The binder covers a mostly helical surface of the MO25-like protein At5g47540, from flowering plants (Mesangiospermae), where aromatic and aliphatic side chains lie among polar and charged ones.

Target sequence: IRLLVWFQFFTEYNSKLLESSNYITRRQAVKLLADMLLDRSNSAVMTRYVSSRDNLRILMNLLRESSKSIQIEAFHVFKLFAANHNKPPDIVSILIANRSKLLRLFADFKTDKEDEQFEADKAQVIKEIAALEPKDIK

Starting binder: RKKREEEKKRRKAKGDDDDDDEDEFLEFLKSEFAKALEEAVEAAKKGDDDDDDDGKLTEEEVKEYYGTLMDLLEKFEEMMSQ

Here is the predicted structure of the unmutated complex.
């Protein structure tokens, strides 16, 4: 996918769906986004997605919503940013600048106790965010 | 095994000009958007059974979601034709 076409797609997706004033639209859009990016056939799209600071800012806002449904799906997308070992410098900078807020948010993030995979994913994301260093910004 | 299959697909797409990742992503979006709309419609029907005050509002919100998704698909198709 050409960089310009994919950028325009997610600019519209962000503004028209993820930032919609319609709760159902936001909830379903973040669930759909997670499904699209977690599908292995879309690895190229996912790699481009996690390199964008605009996309990261959208997800961080969704993590702060009061709806558990939105927070859970936003977390599934956010973990892709945290797991990216080739983070661009501006992504690392944003994560470090917000590290304490993110760690507090995840510490308060309660889930169904029967979801051990979710808790394992959360622990890994906390570990990745806590380990970020200013030298990783380059 | 799965890593080998992914590597083969990446090599095929990289070495073959006939495959267009943009067309594949468009077809994936159409399929996933259709699934997402079916799920939203079913969720709206289930919500009507439990809470009667917001049932109509839920259906209107699903229609807005559908319209927004379809508009995005149309714009994406136009951008790909550029």
């Amino acid at each position: 996918i050409r960089l310009l076409v994919w950028f325009q797609f997610f600019t519209e997706y962000n503004s028209k769906l993820l930032e919609s004033s319609n709760y159902i639209t936001r909830r379903q859009a973040v669930k759909l986004l997670a499904d699209m990016l977690l599908d292995r056939s879309n690895s190229a799209v996912m790699t481009r997605y996690v390199s964008s600071r605009d996309n990261l800012r959208i997800l961080m806002n969704l993590l702060r919503e009061s709806s558990k449904s939105i927070q859970i799906e936003a977390f599934h997308v956010f973990k892709l940013f945290a797991a990216n070992h080739n983070k661009p410098p501006d992504i690392v900078s944003i994560l470090i600048a917000n590290r304490s807020k993110l760690l507090r948010l995840f510490a308060d993030f309660k889930t169904d106790k029967e979801d051990e995979q979710f808790e394992a994913d959360k622990a890994q994301v906390i570990k990745e965010i806590a380990a970020l260093e200013p030298k990783d910004i380059k | 095994r799965k890593k080998r299959e992914e590597e083969k697909k990446r090599r095929k797409a990289k070495g073959d000009d006939d495959d267009d990742d943009e067309d594949e992503f468009l077809e994936f979006l159409k399929s996933e958007f259709a699934k997402a709309l079916e799920e939203a419609v079913e969720a709206a029907k289930k919500g009507d059974d439990d809470d009667d005050d917001d049932g109509k509002l839920t259906e209107e919100e699903v229609k807005e979601y559908y319209g927004t998704l379809m508009d995005l698909l149309e714009k994406f198709e136009e951008m790909m034709s550029q």

Binder helices 2 and 3 lie across a hydrophobic patch that includes target F9, L17, L32 and M36, with salt bridges to target R2, E12 and K31 around it. All structures and binding effects described here are computed; nothing has been measured. Each variant changes the template, meaning the best binder so far.

## Variant 1

A36→I in helix 2, with L69→I and F76→L in helix 3, gives a predicted loss. In the template, A36 grazes target Q28 and L32, L69 rests on target L17, and F76 covers target V5 and F9. The variant has no reliable modelled pose. Crowding at position 36 or a poorer fit along helix 3 could be responsible, and the starting design stays the template.

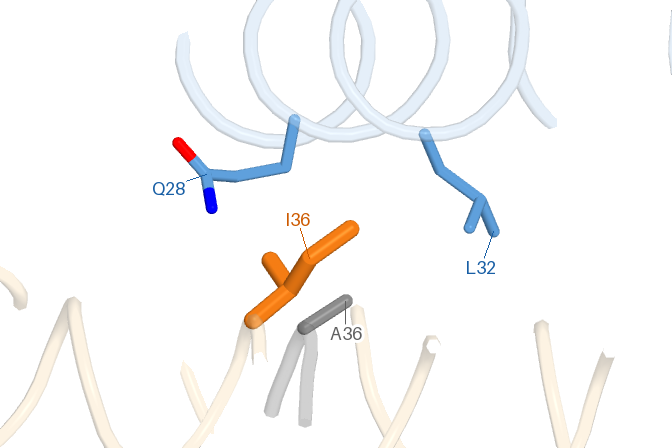
A36→I beside target Q28 and L32, with the old side chain gray, the new one orange and target residues blue. Dashes in these pictures mark polar contacts in a single prediction; only those that persist from model to model count as bonds in the text.

## Variant 2

Predicted binding is essentially unchanged by E22→D and E32→Q in helix 2 plus M80→L in helix 3. The shorter D22 loses the salt bridge and backbone hydrogen bond to target R2. Meanwhile Q32 removes a negative charge near target D35 and meets target L32, while L80 settles against target V5. These effects may cancel, and none of the changes is kept.

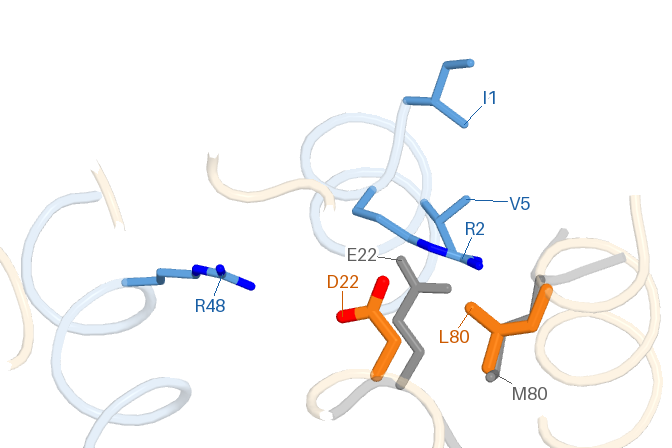
E22→D and M80→L with target I1, R2, V5 and R48.

## Variant 3

With E22→R and A40→F in helix 2 and Y65→P in helix 3, the design is expected to be a weaker binder. It cannot be placed confidently, so the explanation is inferred. Arginine puts a positive charge where E22 pairs with target R2, and proline may distort the helix while removing a ring from target L17, T25 and Q28. A40 has no stable contact to lose.

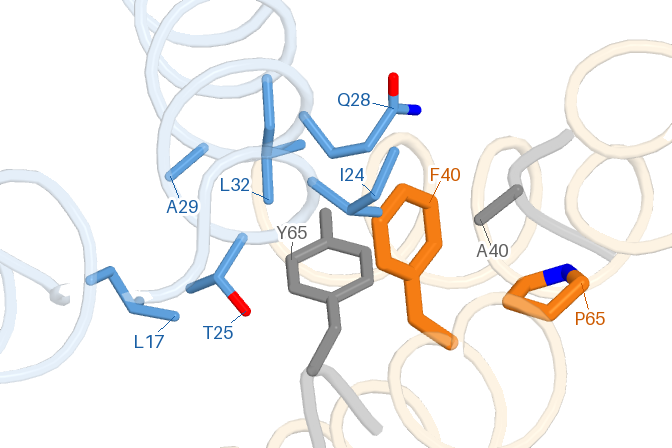
Y65→P and A40→F overlaid on the template's pose, near target L17, I24, T25 and Q28.

## Variant 4

K8→R in helix 1 makes no appreciable difference to predicted binding. Neither side chain holds a contact with the target, and the positive charge is preserved. The template keeps K8.

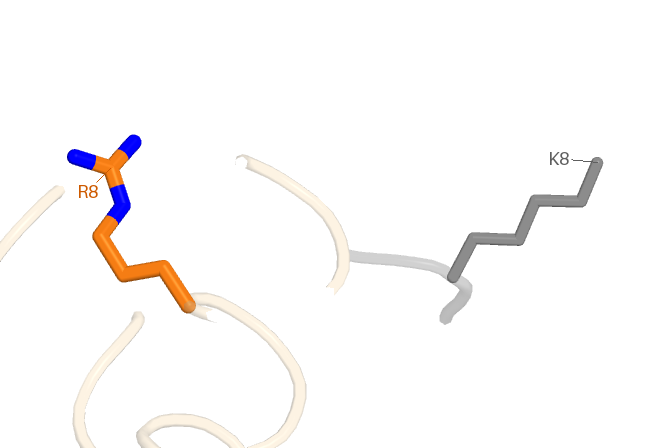
K8→R with the old binder overlaid on the new pose and no target residue close enough to draw.

## Variant 5

L29→N in helix 2 brings a predicted loss. The template's leucine sits against target F9, whereas the variant finds no dependable pose. A polar amide is costly to bury without hydrogen-bond partners, so it probably suits this aromatic surface poorly.

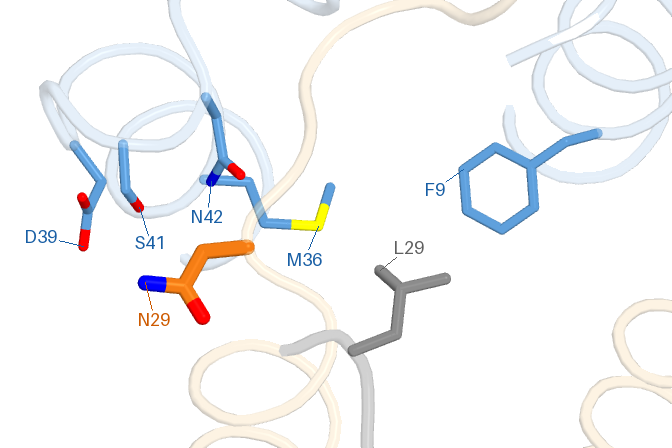
L29→N overlaid on the template's pose, near target F9, M36 and N42.

## Variant 6

Y65→L in helix 3 yields a predicted gain and becomes the template. Leucine keeps tyrosine's contacts with target T25 and Q28 but gives up target L17. Binder E39 and the backbone of binder A36 now hydrogen-bond to target Q28, although binder L72 leaves target E12. The smaller side chain may let helix 2 settle more favorably against the target.

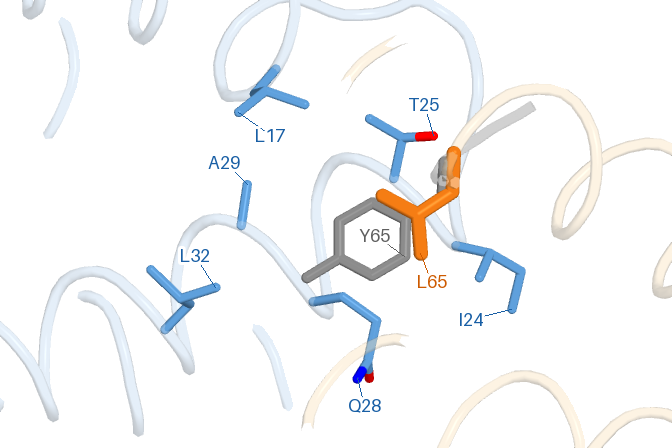
Y65→L among target L17, T25, Q28 and L32.

## Variant 7

R4→I, F25→Y and L72→K, in helices 1, 2 and 3 respectively, produce a large predicted loss. In the template, R4 has no lasting contact, F25 nestles among target I1, F9, M36, N42 and V45, and L72 lies on target F9 and Y13. No trustworthy pose emerges. Burying a hydroxyl or a charge at these largely nonpolar sites is a likely cost, though the effects cannot be separated.

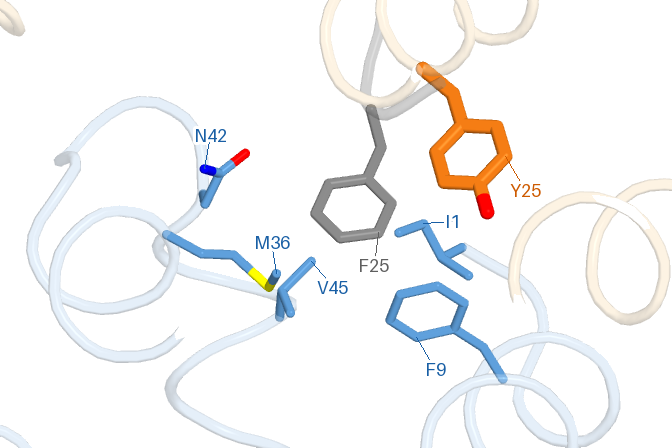
F25→Y overlaid on the template's pose, among target I1, F9, M36, N42 and V45.

## Variant 8

Q82→N, at the binder's C-terminus, is predicted to be neutral. Both amides only brush target R2, so shortening the side chain alters little. Q82 stays.

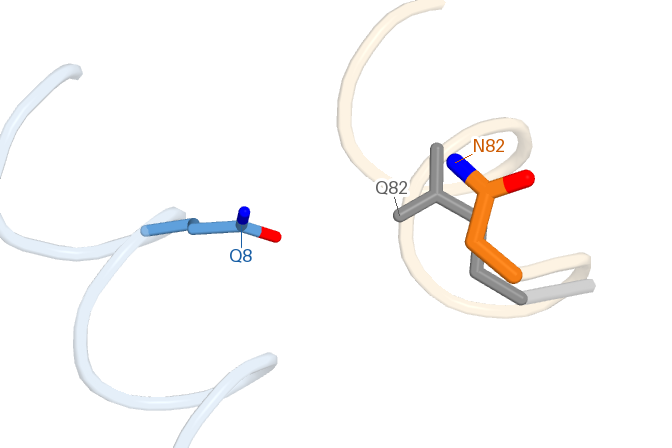
Q82→N near target Q8.

## Variant 9

The helix 2 variant F25→I is expected to be a weaker binder. Phenylalanine reaches from target I1 and F9 to target M36, N42 and V45, while isoleucine leaves the binder's placement uncertain. Hydrophobicity alone seems insufficient here: a short, branched side chain probably cannot fill the space of a flat ring.

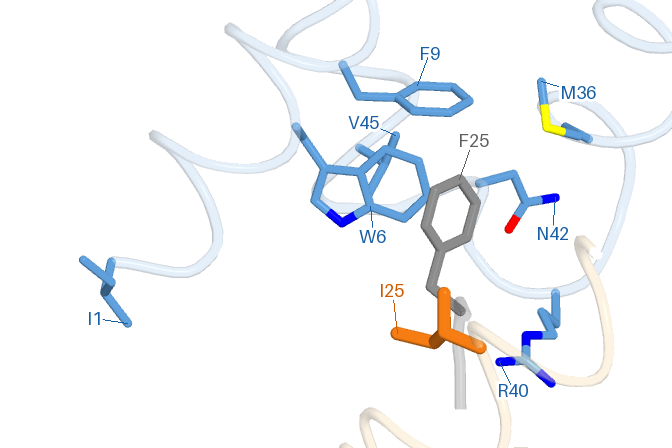
F25→I with target I1, W6, F9, M36 and V45.

## Variant 10

A large predicted loss follows D21→N and L29→A in helix 2 with E64→R in helix 3. The template's D21 only skims target I1, but L29 presses on target F9 and E64 hydrogen-bonds to target N22. The new pose is unresolved. Alanine may leave a gap over the aromatic ring, and arginine cannot accept a hydrogen bond as glutamate does.

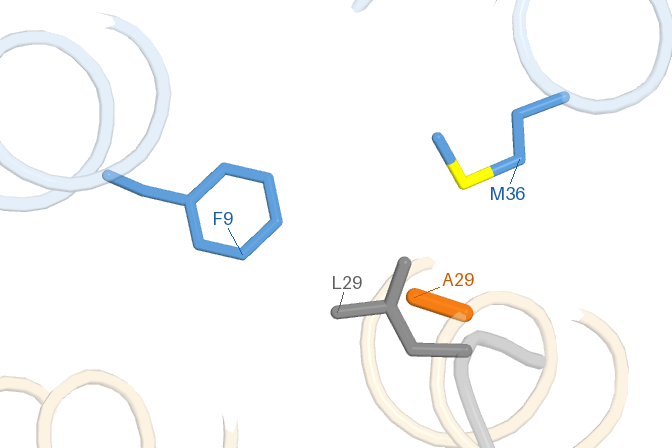
L29→A beside target F9 and M36.

## Variant 11

Combining F33→W in helix 2 with E64→Y and S81→E in helix 3 results in a predicted loss. The template's F33 leans on target L32 and E64 bonds to target N22, while S81 has no regular partner. With no reliable pose, one can only suggest that the bulkier rings fit these sites badly.

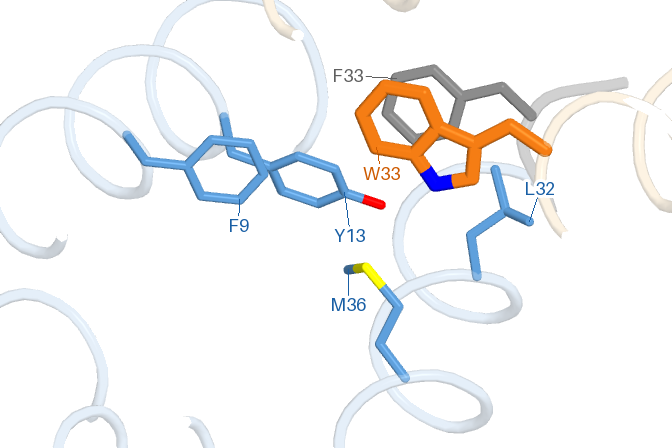
F33→W among target F9, Y13, L32 and M36.

## Variant 12

M80→I, near the end of helix 3, is a predicted gain and is carried forward. Both residues make the same backbone hydrogen bond with target R2, so the local contacts do not explain the result. Farther away, binder F33 picks up target Y13, perhaps through a small shift in seating.

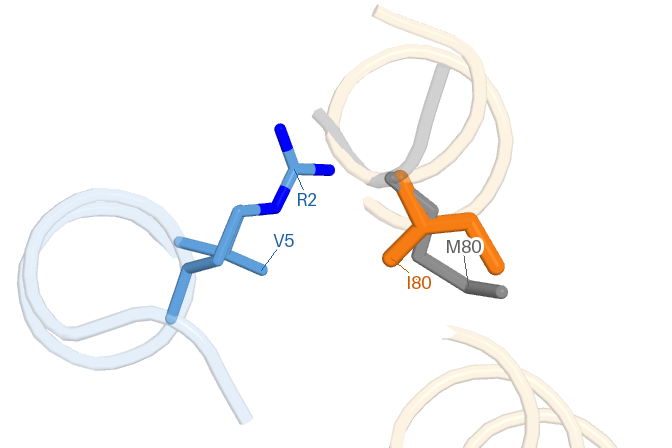
M80→I beside target R2 and V5.

## Variant 13

E22→L, F28→Y and E32→A, all in helix 2, are expected to make a weaker binder. L22 touches target R2, V5 and W6 but forfeits glutamate's salt bridge and hydrogen bond to R2. Y28 keeps target M36 and D39 and adds N42, while A32 sheds the repulsion from target D35 but hardly reaches target L32.

Binder M79 also loses its backbone bond to target R2. The lost polar bonds may outweigh the new contacts, which include a salt bridge from binder D19 to that arginine. The template stands.

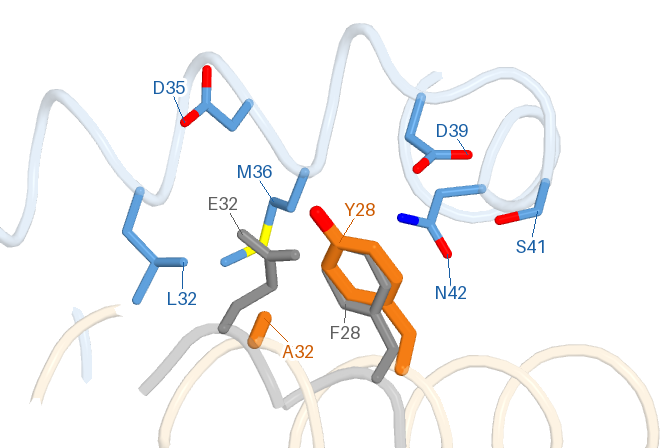
F28→Y and E32→A with target L32, D35, M36, D39 and N42.

## Variant 14

D19→Q and F28→Y in helix 2, with G55→V in the loop before helix 3, give a predicted gain, and all enter the template. Q19 stays free of stable contacts, and Y28 retains target M36 but loses D39. Where glycine had no partner, V55 offers a nonpolar surface to target Y23.

Binder D49 also hydrogen-bonds to that tyrosine, binder A40 meets target I24, and binder F25 trades target N42 and V45 for W6. Loop engagement is a plausible cause, though no change is isolated.

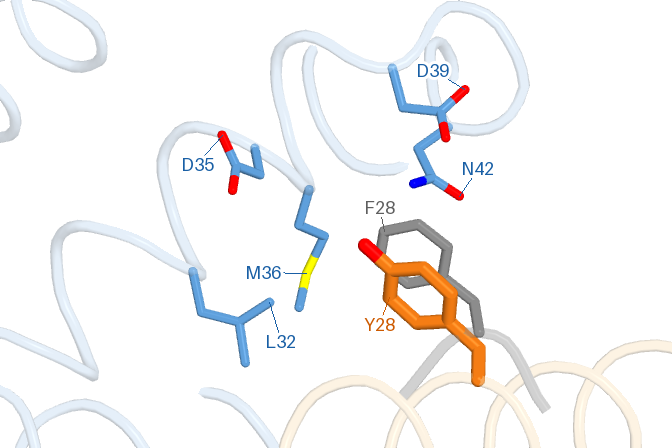
F28→Y near target M36, D39 and N42.

## Variant 15

With D21→L and F25→L in helix 2 and T68→I in helix 3, the design is expected to be a much weaker binder. In the template, D21 is peripheral, F25 fits among target I1, W6, F9 and M36, and T68 lies against target K16 and L17. The variant has no convincing pose. Losing the ring probably hurts, as in variant 9, but the other changes may contribute.

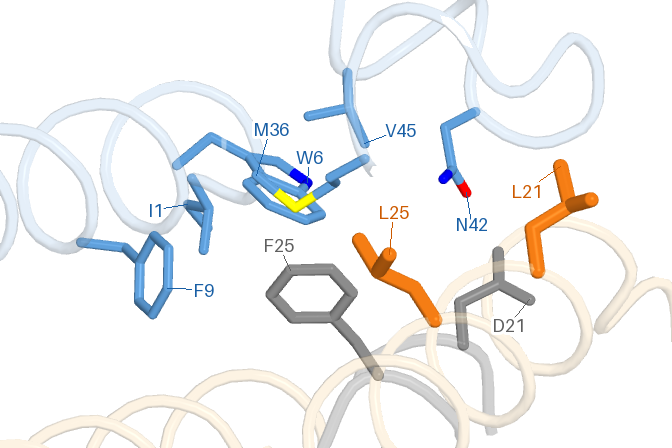
F25→L and D21→L with target I1, W6, F9 and M36.

## Variant 16

A36→L in helix 2 is a predicted loss. Leucine keeps the backbone hydrogen bond to target Q28 and adds packing against target Q28 and L32, yet binder A40 loses target I24. The extra bulk may prop the helix away from the surface, which would also fit the isoleucine in variant 1. More contact at one residue need not improve the whole interface.

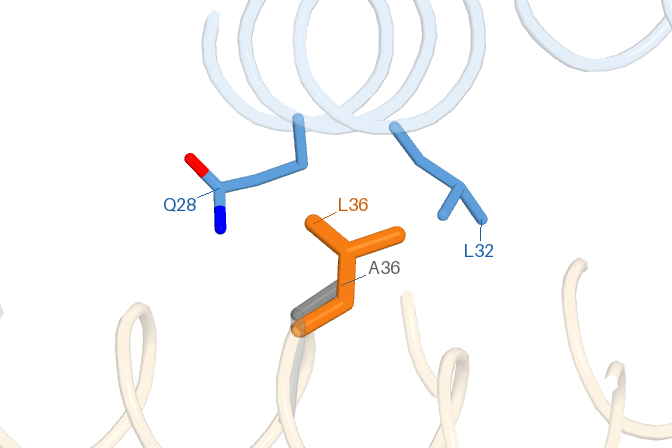
A36→L beside target Q28 and L32.

## Variant 17

K56→P and L57→V in the loop, with E61→D in helix 3, bring a predicted gain and are kept. Their own partners are unchanged: none for position 56, target Y23 and I24 for 57, and target N22 for 61. Nearby, binder D53 now touches target K68, and binder D54 hydrogen-bonds to target Y23 and S69 as binder D49 releases Y23. Proline's rigidity and the shorter side chains may favor a better-fitting loop.

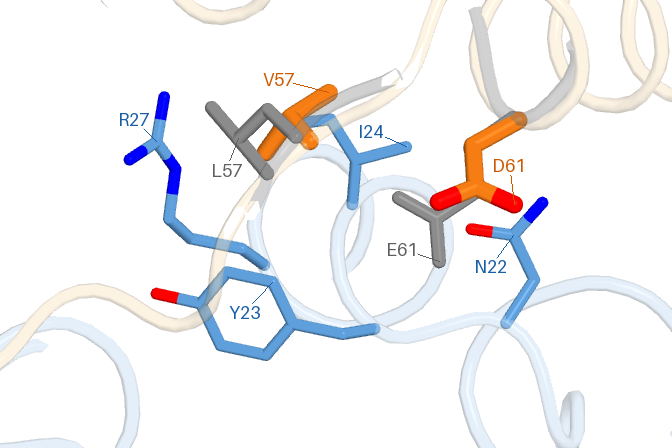
L57→V and E61→D with target N22, Y23, I24 and R27.

## What this target wants

Variant 17 is the best design overall and is expected to be a much stronger binder than the start. It carries D19→Q, F28→Y, G55→V, K56→P, L57→V, E61→D, Y65→L and M80→I.

Final binder: RKKREEEKKRRKAKGDDDQDDEDEFLEYLKSEFAKALEEAVEAAKKGDDDDDDDVPVTEEDVKELYGTLMDLLEKFEEMISQ

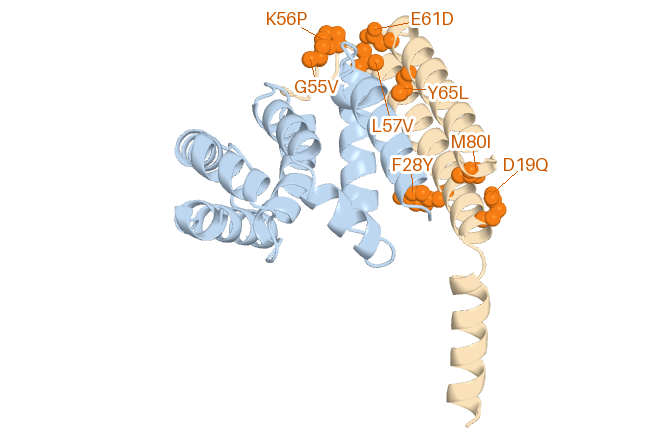
The final complex, with the target pale blue, the binder pale orange and side chains that differ from the start as orange spheres.

The predictions favor a hydrophobic core around target F9, built from binder F25, L29, L72 and F76. Single changes support phenylalanine at 25 and leucine at 29, while the evidence for 72 and 76 comes only from combinations. Near target Q28, modest size is preferred: alanine at binder position 36, and leucine over tyrosine at 65. Isoleucine is favored over methionine at 80.

Around this core, the best models keep binder E22 paired with target R2, E39 with target Q28 and K31, E64 with target N22, and K75 with target E12. They also bring the binder's loop onto target Y23 and I24 through valines at 55 and 57, with D54 supplying hydrogen bonds.

The predictions argue against polar or charged side chains in the core, loss of the ring at binder position 25 and extra bulk at 36. Less directly, they also disfavor removing the acid at 22 or 64 and placing proline within an interface helix.